Point mutations in a minibinder against a GCN5-related N-acetyltransferase

The starting design was an 81-residue minibinder that lay with its fifth strand paired to a strand of the target, a GCN5-related N-acetyltransferase from Burkholderiales.

Target sequence: MNDHISDNGAEGQPLFQPIARIDCHFAGERAAGFRRALNVDPPNPGWRRAWVALAGKDRVIGHADLRAHPAPYMVHRCLLGVGVHREWRRSGLGQRLLDVAIEWAKADPQMEWIDLQVIASNGAAVSLYERAGFTETGLVRDCFRVDGRQVDYLSMTLPVRRA

Starting binder sequence: MKKEKVDNTTMEVVKDSKGKPMVKAKVKVTKIEDEETEKKALKVLKKAIKYVRKFAKKNKVKGPKYIELEGSGYFVVIVLD

Modelled complex:
Amino acid sequence: MNDHISDNGAEGQPLFQPIARIDCHFAGERAAGFRRALNVDPPNPGWRRAWVALAGKDRVIGHADLRAHPAPYMVHRCLLGVGVHREWRRSGLGQRLLDVAIEWAKADPQMEWIDLQVIASNGAAVSLYERAGFTETGLVRDCFRVDGRQVDYLSMTLPVRRA
Amino acid sequence: MKKEKVDNTTMEVVKDSKGKPMVKAKVKVTKIEDEETEKKALKVLKKAIKYVRKFAKKNKVKGPKYIELEGSGYFVVIVLD
């Protein structure tokens, strides 16, 4: 599966998937960076945590990840990505992946917010996030041009501690 | 309470947030720092997946199994049938 599909699992979306497998398609250097990030403990800069869903022995059919914001002074927030293989959409897998990532964030004593970005036209992903309690924080119209088509980019957030 | 350890894998039947039984497992792996340690960790994980599936079947627990790689921020969710 291409690492550059939307982290919401939508086919044809321009968003890249920061995790599809540990052996990332960048020239080894990106894979090494990914491994280092997995070995960093929050709230230290550059941390990442990842979950993969497998079918059978080793077929990756979905993923979720949380990672540090790149900017300093945002240690109380993390960035979420979720992607599900097209053949496995509508199976509840996206919800399961989202749930485990959220539960991990809730268990971290310093994590207070989960942020994400999603292609606005991806109704399935937006609905998934809304059902989980995410609310919209902003829209960038015409954020990407893909095959000559305008693509809007929606930001959403979820409080995970201060209910 | 059902709990079992096989090789580097500890498996347990626990309850999810809805009170339903599920399998959680922890697998000890070498810290994943490079391709060599990644390959070793993947071999251990493949065995652990087999152990976890047998354990779930033995205890009649359906649904996804959650496997944590100890010493890594990397977790595995197994979707069964």
């Amino acid at each position: 599966m291409n690492d550059h599909i939307s982290d919401n699992g939508a086919e044809g979306q321009p968003l890249f998937q920061p995790i599809a497998r540990i052996d990332c398609h960048f020239a080894g250097e990106r894979a090494a960076g990914f491994r280092r990030a997995l070995n960093v403990d929050p709230p230290n800069p550059g941390w990442r945590r990842a979950w993969v869903a497998l079918a059978g022995k080793d077929r990756v059919i979905g993923h979720a990840d949380l990672r540090a914001h790149p900017a300093p002074y945002m240690v109380h927030r993390c960035l979420l990505g979720v992607g599900v293989h097209r053949e496995w959409r509508r199976s509840g897998l996206g919800q399961r992946l989202l749930d485990v990532a959220i539960e991990w964030a809730k268990a971290d004593p310093q994590m207070e917010w989960i942020d994400l970005q999603v292609i606005a036209s991806n109704g399935a992903a937006v609905s998934l996030y809304e059902r989980a309690g995410f609310t919209e924080t902003g829209l960038v119209r015409d954020c990407f041009r893909v095959d000559g088509r305008q693509v809007d980019y929606l930001s959403m957030t979820l409080p995970v501690r201060r209910a | 309470m059902k709990k079992e350890k096989v090789d580097n894998t500890t498996m347990e039947v626990v309850k999810d947030s809805k009170g339903k039984p599920m399998v959680k497992a922890k697998v000890k792996v070498t810290k994943i720092e490079d391709e060599e340690t990644e390959k070793k960790a993947l071999k251990v994980l493949k065995k652990a997946i087999k152990y976890v599936r047998k354990f779930a079947k033995k205890n009649k627990v359906k649904g996804p199994k959650y496997i944590e790689l100890e010493g890594s921020g990397y977790f595995v969710v197994i979707v069964l049938d």

Binder residues Gly73, Phe75, Val77 and Val79 formed backbone hydrogen bonds along target Ala50, Val52 and Leu54, while Phe75 also rested against target Trp51 and Trp104. From the binder's first helix, Glu38 made a salt bridge with target Arg35.

All structures and binding effects described here were computed, and experiments might show otherwise. Each variant was compared with the parent sequence, meaning the best design up to that point.

The p.Glu33Gln variant kept about the predicted binding strength of the parent sequence. In a binder loop, glutamate had only grazed target Arg35, and glutamine grazed Arg35 and Asn39. A charge so loosely engaged seemed to contribute little, and Glu33 was retained.

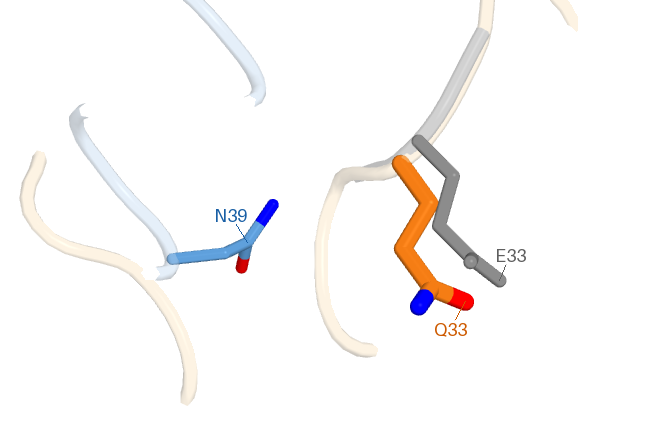
The p.Glu33Gln site near target Asn39, with the old side chain in gray, the new one in orange and the target in blue. In every panel, a dashed line is a polar contact in that particular model; the text counts only contacts that most of the models share.

With p.Ile78Lys, predicted engagement with the target was severely impaired. Isoleucine, in the pairing strand, had brushed target Leu54. Lysine lay against Leu54 and hydrogen-bonded to the target Gly56 backbone, while binder Phe75 and Val77 gained contacts with target Arg49 and Ala53, respectively. These gains did not explain the loss, which may have come from replacing a hydrophobic, strand-favoring residue with a charged one.

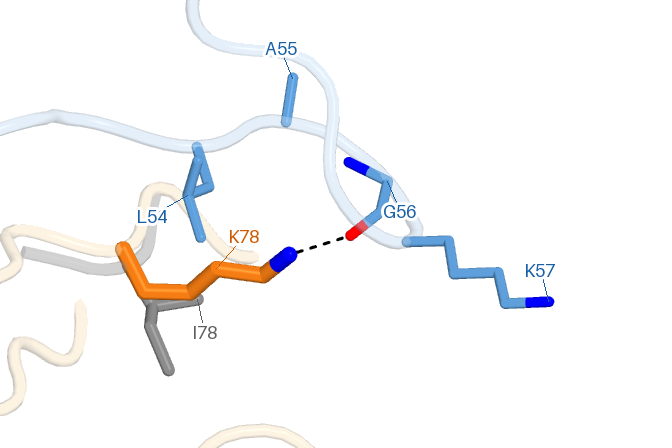
The p.Ile78Lys site with target Leu54, Ala55, Gly56 and Lys57.

Following p.Tyr66Phe, the binder was expected to hold the target about as tightly as before. Either ring, projecting from the fourth strand, leaned on target Val100, suggesting that the hydroxyl group was dispensable. Tyr66 stayed.

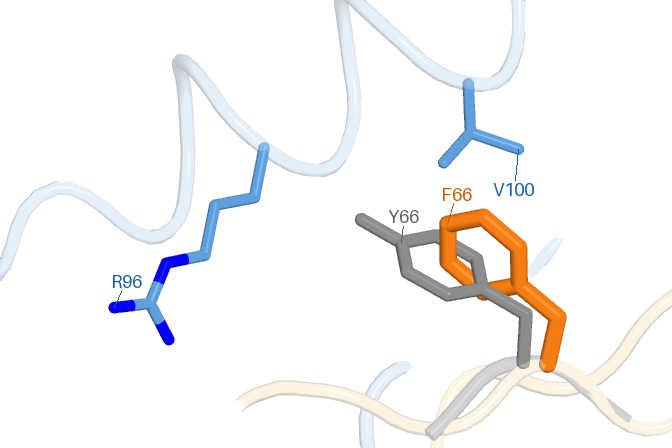
The p.Tyr66Phe site with target Arg96 and Val100.

Predicted affinity improved with p.Tyr74Leu. Tyrosine, in the pairing strand, had rested on target Leu38, whereas leucine settled against Ala50. The binder shifted, bringing its Phe75 against target Arg49 and its Leu80 against target Ala55. The smaller, nonpolar side chain may have let the strand seat more snugly. This variant became the parent sequence.

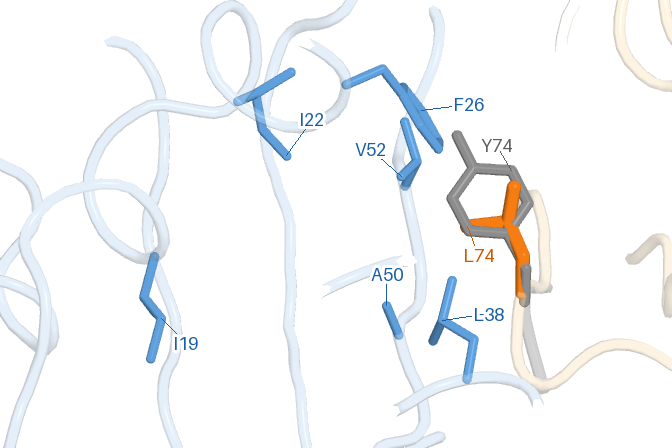
The p.Tyr74Leu site among target Ile19, Ile22, Phe26, Leu38, Ala50 and Val52.

The computed effect of p.Ile78Val on binding was negative. Both side chains made only glancing contact with target Leu54, so the contacts offered no explanation. Since valine also suits strands, this result and the lysine one together suggested that isoleucine's particular hydrophobic bulk mattered.

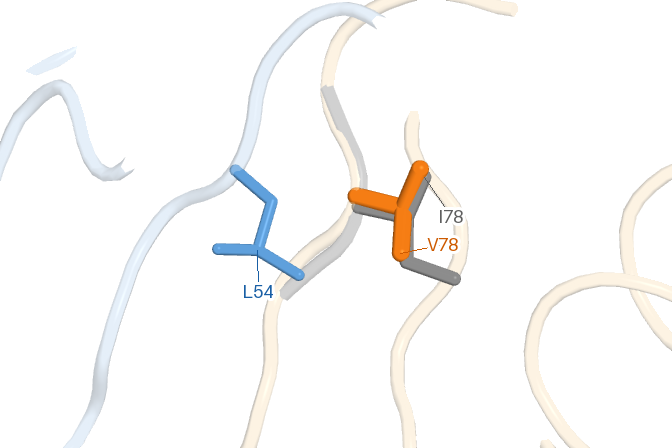
The p.Ile78Val site with target Leu54.

In the predictions, the p.Lys46Gln variant performed on par with the parent sequence. Neither residue held a lasting contact with the target from this position in the first helix, consistent with the neutral result. Lys46 was kept.

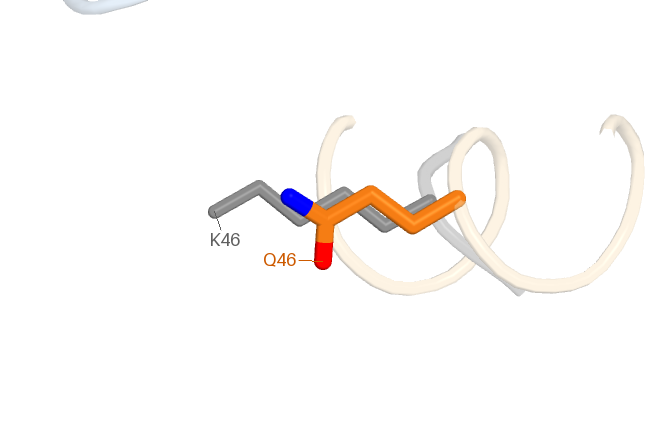
The p.Lys46Gln site, with no target residue near enough to draw.

The modelled interaction lost strength with p.Ile49Thr. Both residues, in the first helix, merely skimmed target Leu54, but binder Phe75 lost its contact with target Arg49. A smaller, more polar residue may have given the pairing strand less support.

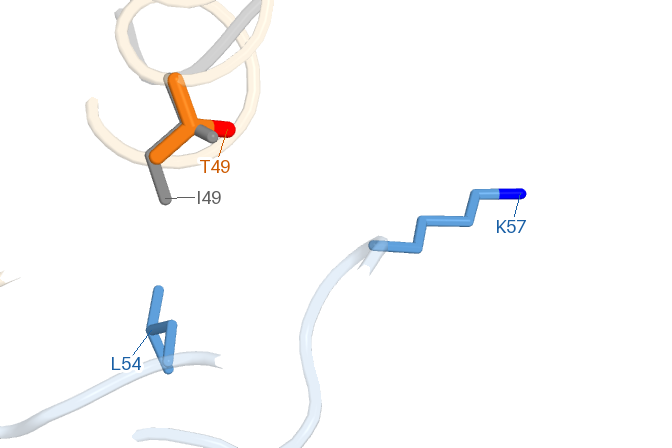
The p.Ile49Thr site with target Leu54 and Lys57.

When the binder took on p.Glu38Lys, its predicted engagement was impaired. Glutamate had lain against target Phe26 and Arg35, forming a salt bridge with the latter. Lysine kept the Phe26 contact but traded Arg35 for a hydrogen bond to the target Asp23 backbone. The binder moved and, despite new contacts elsewhere, lost its backbone bonds to target Ala50. A positive charge probably sat poorly beside the arginine.

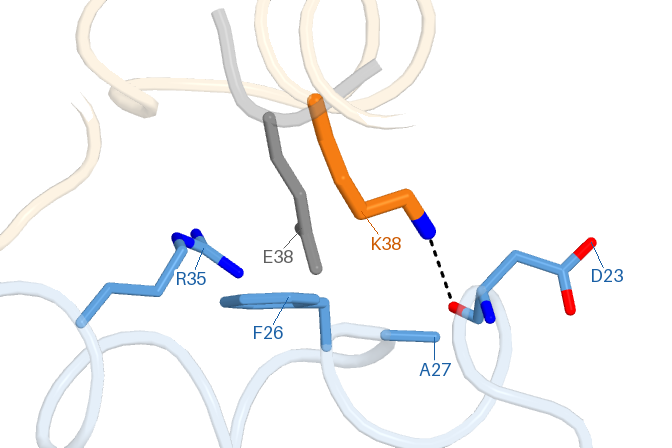
The p.Glu38Lys site with target Asp23, Phe26, Ala27 and Arg35.

After p.Gly73Leu, the design was predicted to bind far less tightly. Glycine, in the loop entering the pairing strand, had formed backbone hydrogen bonds with target Leu38 and Ala50. Leucine pressed against Leu38 but made neither bond, and in the shifted complex binder Phe75 also lost its bond to Ala50. This close approach may have required glycine's small size or unusual backbone freedom.

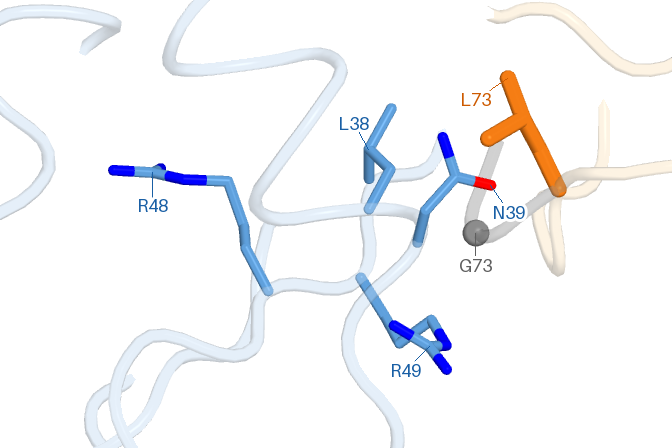
The p.Gly73Leu site with target Leu38, Asn39, Arg48 and Arg49.

Computed affinity was badly compromised by p.Gly73Gln. Glycine's backbone bonds again disappeared, the binder shifted, and glutamine found no stable partner on the target. With polar and nonpolar replacements both so costly, the likely problem was having a sizeable side chain here at all.

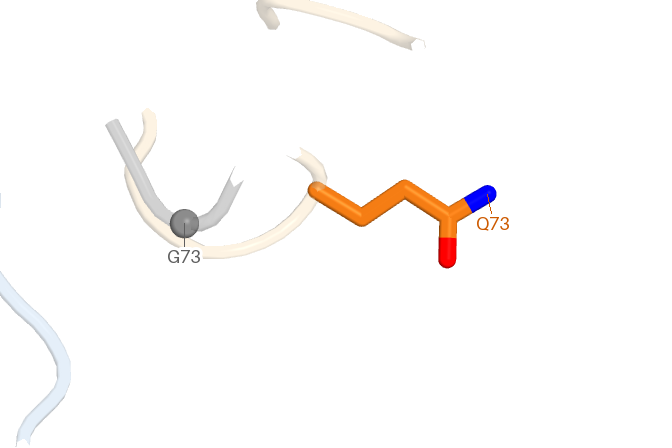
The p.Gly73Gln site, with the old binder superimposed on the new pose and no target residue near enough to draw.

The effect of p.Val77Asn on predicted binding was strongly negative. Asparagine kept valine's backbone bonds to target Val52 and Leu54, and binder Val76 even gained contact with Val52, so the contacts did not account for the drop. Valine is nonpolar and favors strands, and losing those properties may have weakened the pairing.

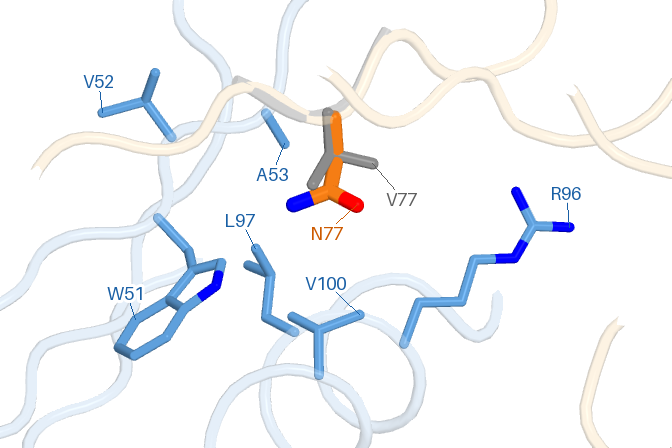
The p.Val77Asn site with target Trp51, Val52, Ala53, Arg96, Leu97 and Val100.

Against the target, the p.Arg53Trp variant was predicted to perform worse than the parent sequence. Arginine had reached from the first helix to hydrogen-bond with the target Gly56 backbone. Tryptophan instead lay against Gly56 and Lys57, and binder Ile49 also met Lys57. Either the lost bond or an awkward fit of the bulky ring could have been responsible.

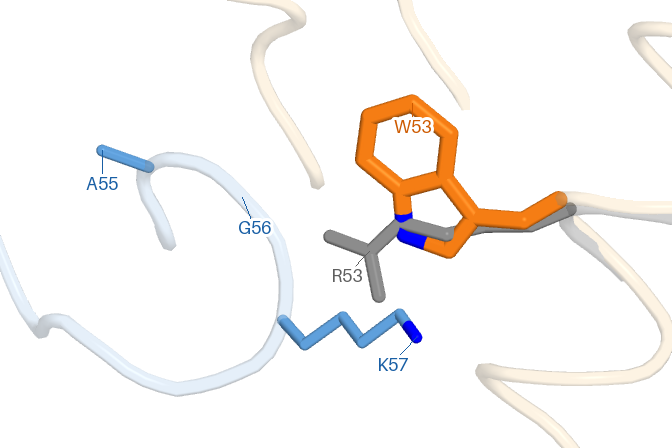
The p.Arg53Trp site with target Ala55, Gly56 and Lys57.

The interaction made by the p.Glu38Pro variant lost a great deal of its predicted strength. Proline still touched target Arg35 but gave up the salt bridge and the Phe26 contact, and binder Leu80 came away from target Ala55 and Trp88. Both replacements of Glu38 had thus removed the salt bridge, and proline may additionally have distorted the helix.

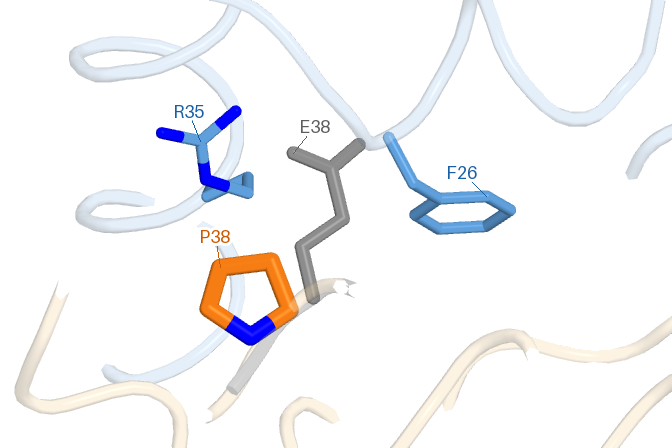
The p.Glu38Pro site with target Phe26 and Arg35.

With p.Arg53Ser, modelled engagement was essentially preserved. Serine lost the bond to target Gly56 and made no consistent contact of its own. Binder Ile49 gained contact with target Lys57, while binder Leu80 left Ala55 and Trp88. The hydrogen bond therefore appeared dispensable, making bulk the likelier cause of tryptophan's penalty. Arg53 remained.

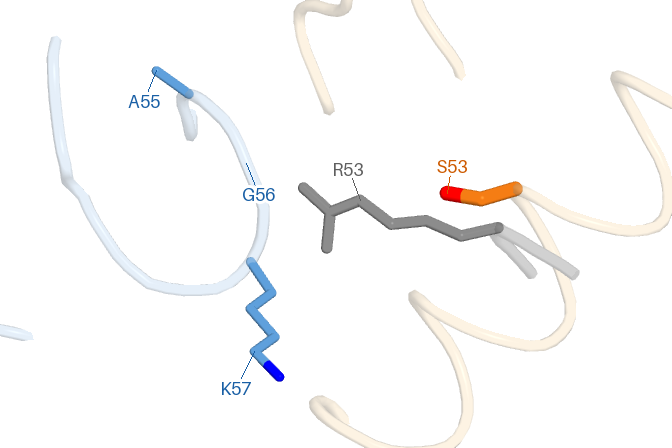
The p.Arg53Ser site with target Ala55, Gly56 and Lys57.

Following p.Glu35Phe, the binder was expected to bind much less tightly. Glutamate, in the first helix, had only lightly touched target Arg35, whereas phenylalanine made a backbone hydrogen bond to it. That change did not explain the result, though an acidic residue may have suited the arginine's surroundings better than a large hydrophobic ring.

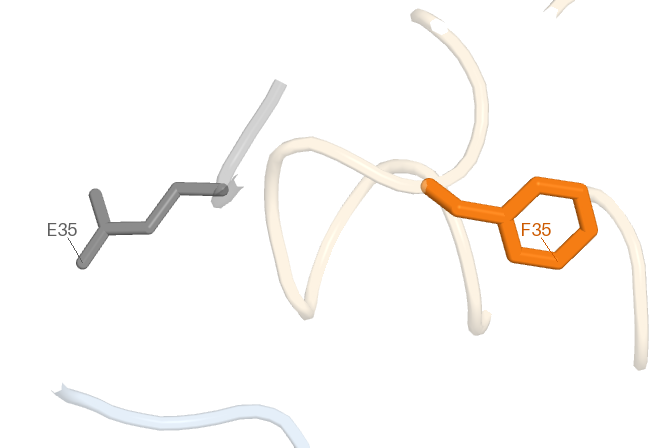
The p.Glu35Phe site, with the old binder superimposed on the new pose and no target residue near enough to draw.

Predicted affinity was compromised by p.Phe75Trp. Phenylalanine had nestled among target Arg49, Trp51 and Trp104 while its backbone bonded to Ala50 and Val52. Tryptophan kept only faint contact with the last two, and binder Gly73 lost its bond to target Leu38. The larger ring apparently did not fit, loosening the strand around it.

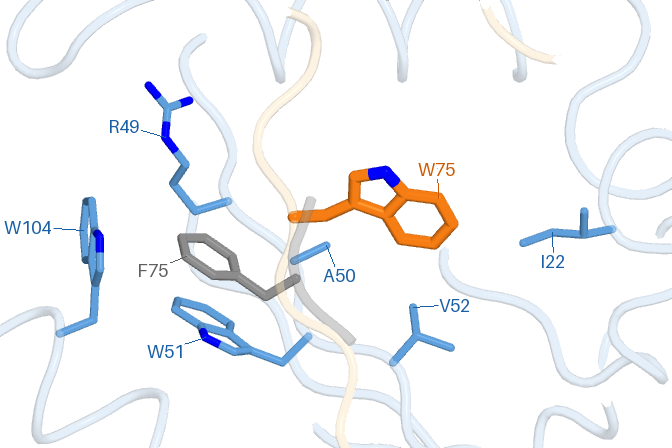
The p.Phe75Trp site with target Ile22, Arg49, Ala50, Trp51, Val52 and Trp104.

The computed effect of p.Leu80Asp on binding was positive. Leucine, in the binder's terminal loop, had rested on target Ala55 and Trp88. Aspartate gave up Trp88, kept Ala55 and added a hydrogen bond to the target Gly56 backbone, which may have secured the end of the paired segment. The mutation was carried forward.

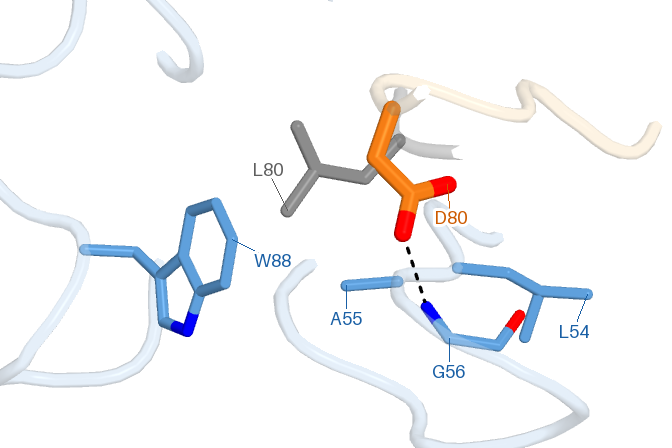
The p.Leu80Asp site with target Leu54, Ala55, Gly56 and Trp88.

The best design overall was p.Tyr74Leu/p.Leu80Asp. It was predicted to bind far better than the starting design, and its interface was modelled with confidence.

Final binder sequence: MKKEKVDNTTMEVVKDSKGKPMVKAKVKVTKIEDEETEKKALKVLKKAIKYVRKFAKKNKVKGPKYIELEGSGLFVVIVDD

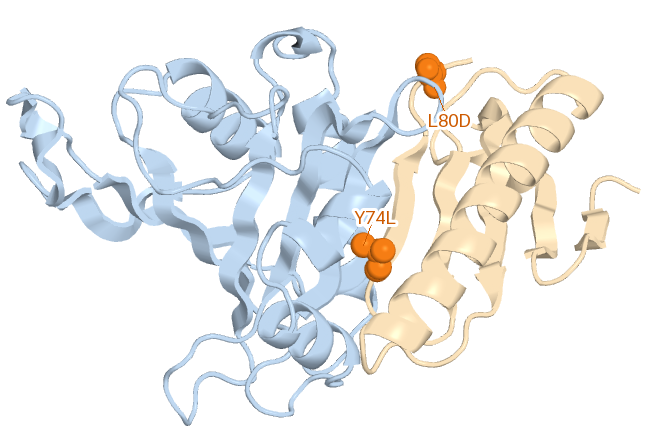
The whole final complex, with the target in pale blue, the binder in pale orange and the p.Tyr74Leu/p.Leu80Asp side chains as orange spheres.

Above all, the predictions favored a binder whose residues 73 to 79 paired closely with the target backbone from Ala50 to Leu54. This segment did best with glycine at 73, leucine at 74 against target Phe26 and Ala50, and phenylalanine at 75 against target Arg49, Trp51 and Trp104. Hydrophobic, strand-favoring Val77 and Ile78 continued it, and Asp80 offered a hydrogen bond to target Gly56.

In the binder's first helix, the predictions favored Glu38 opposite target Arg35, along with Glu35 and Ile49 despite their sparse contacts. Binder positions 33, 46, 53 and 66 each tolerated a substitution, although Lys46 formed a salt bridge with target Asp23 in the final design and was not retested there. The changes to avoid were side chains at 73, tryptophan at 53 or 75, phenylalanine at 35, lysine or proline at 38, and smaller or more polar residues at 49, 77 and 78, even where new contacts appeared.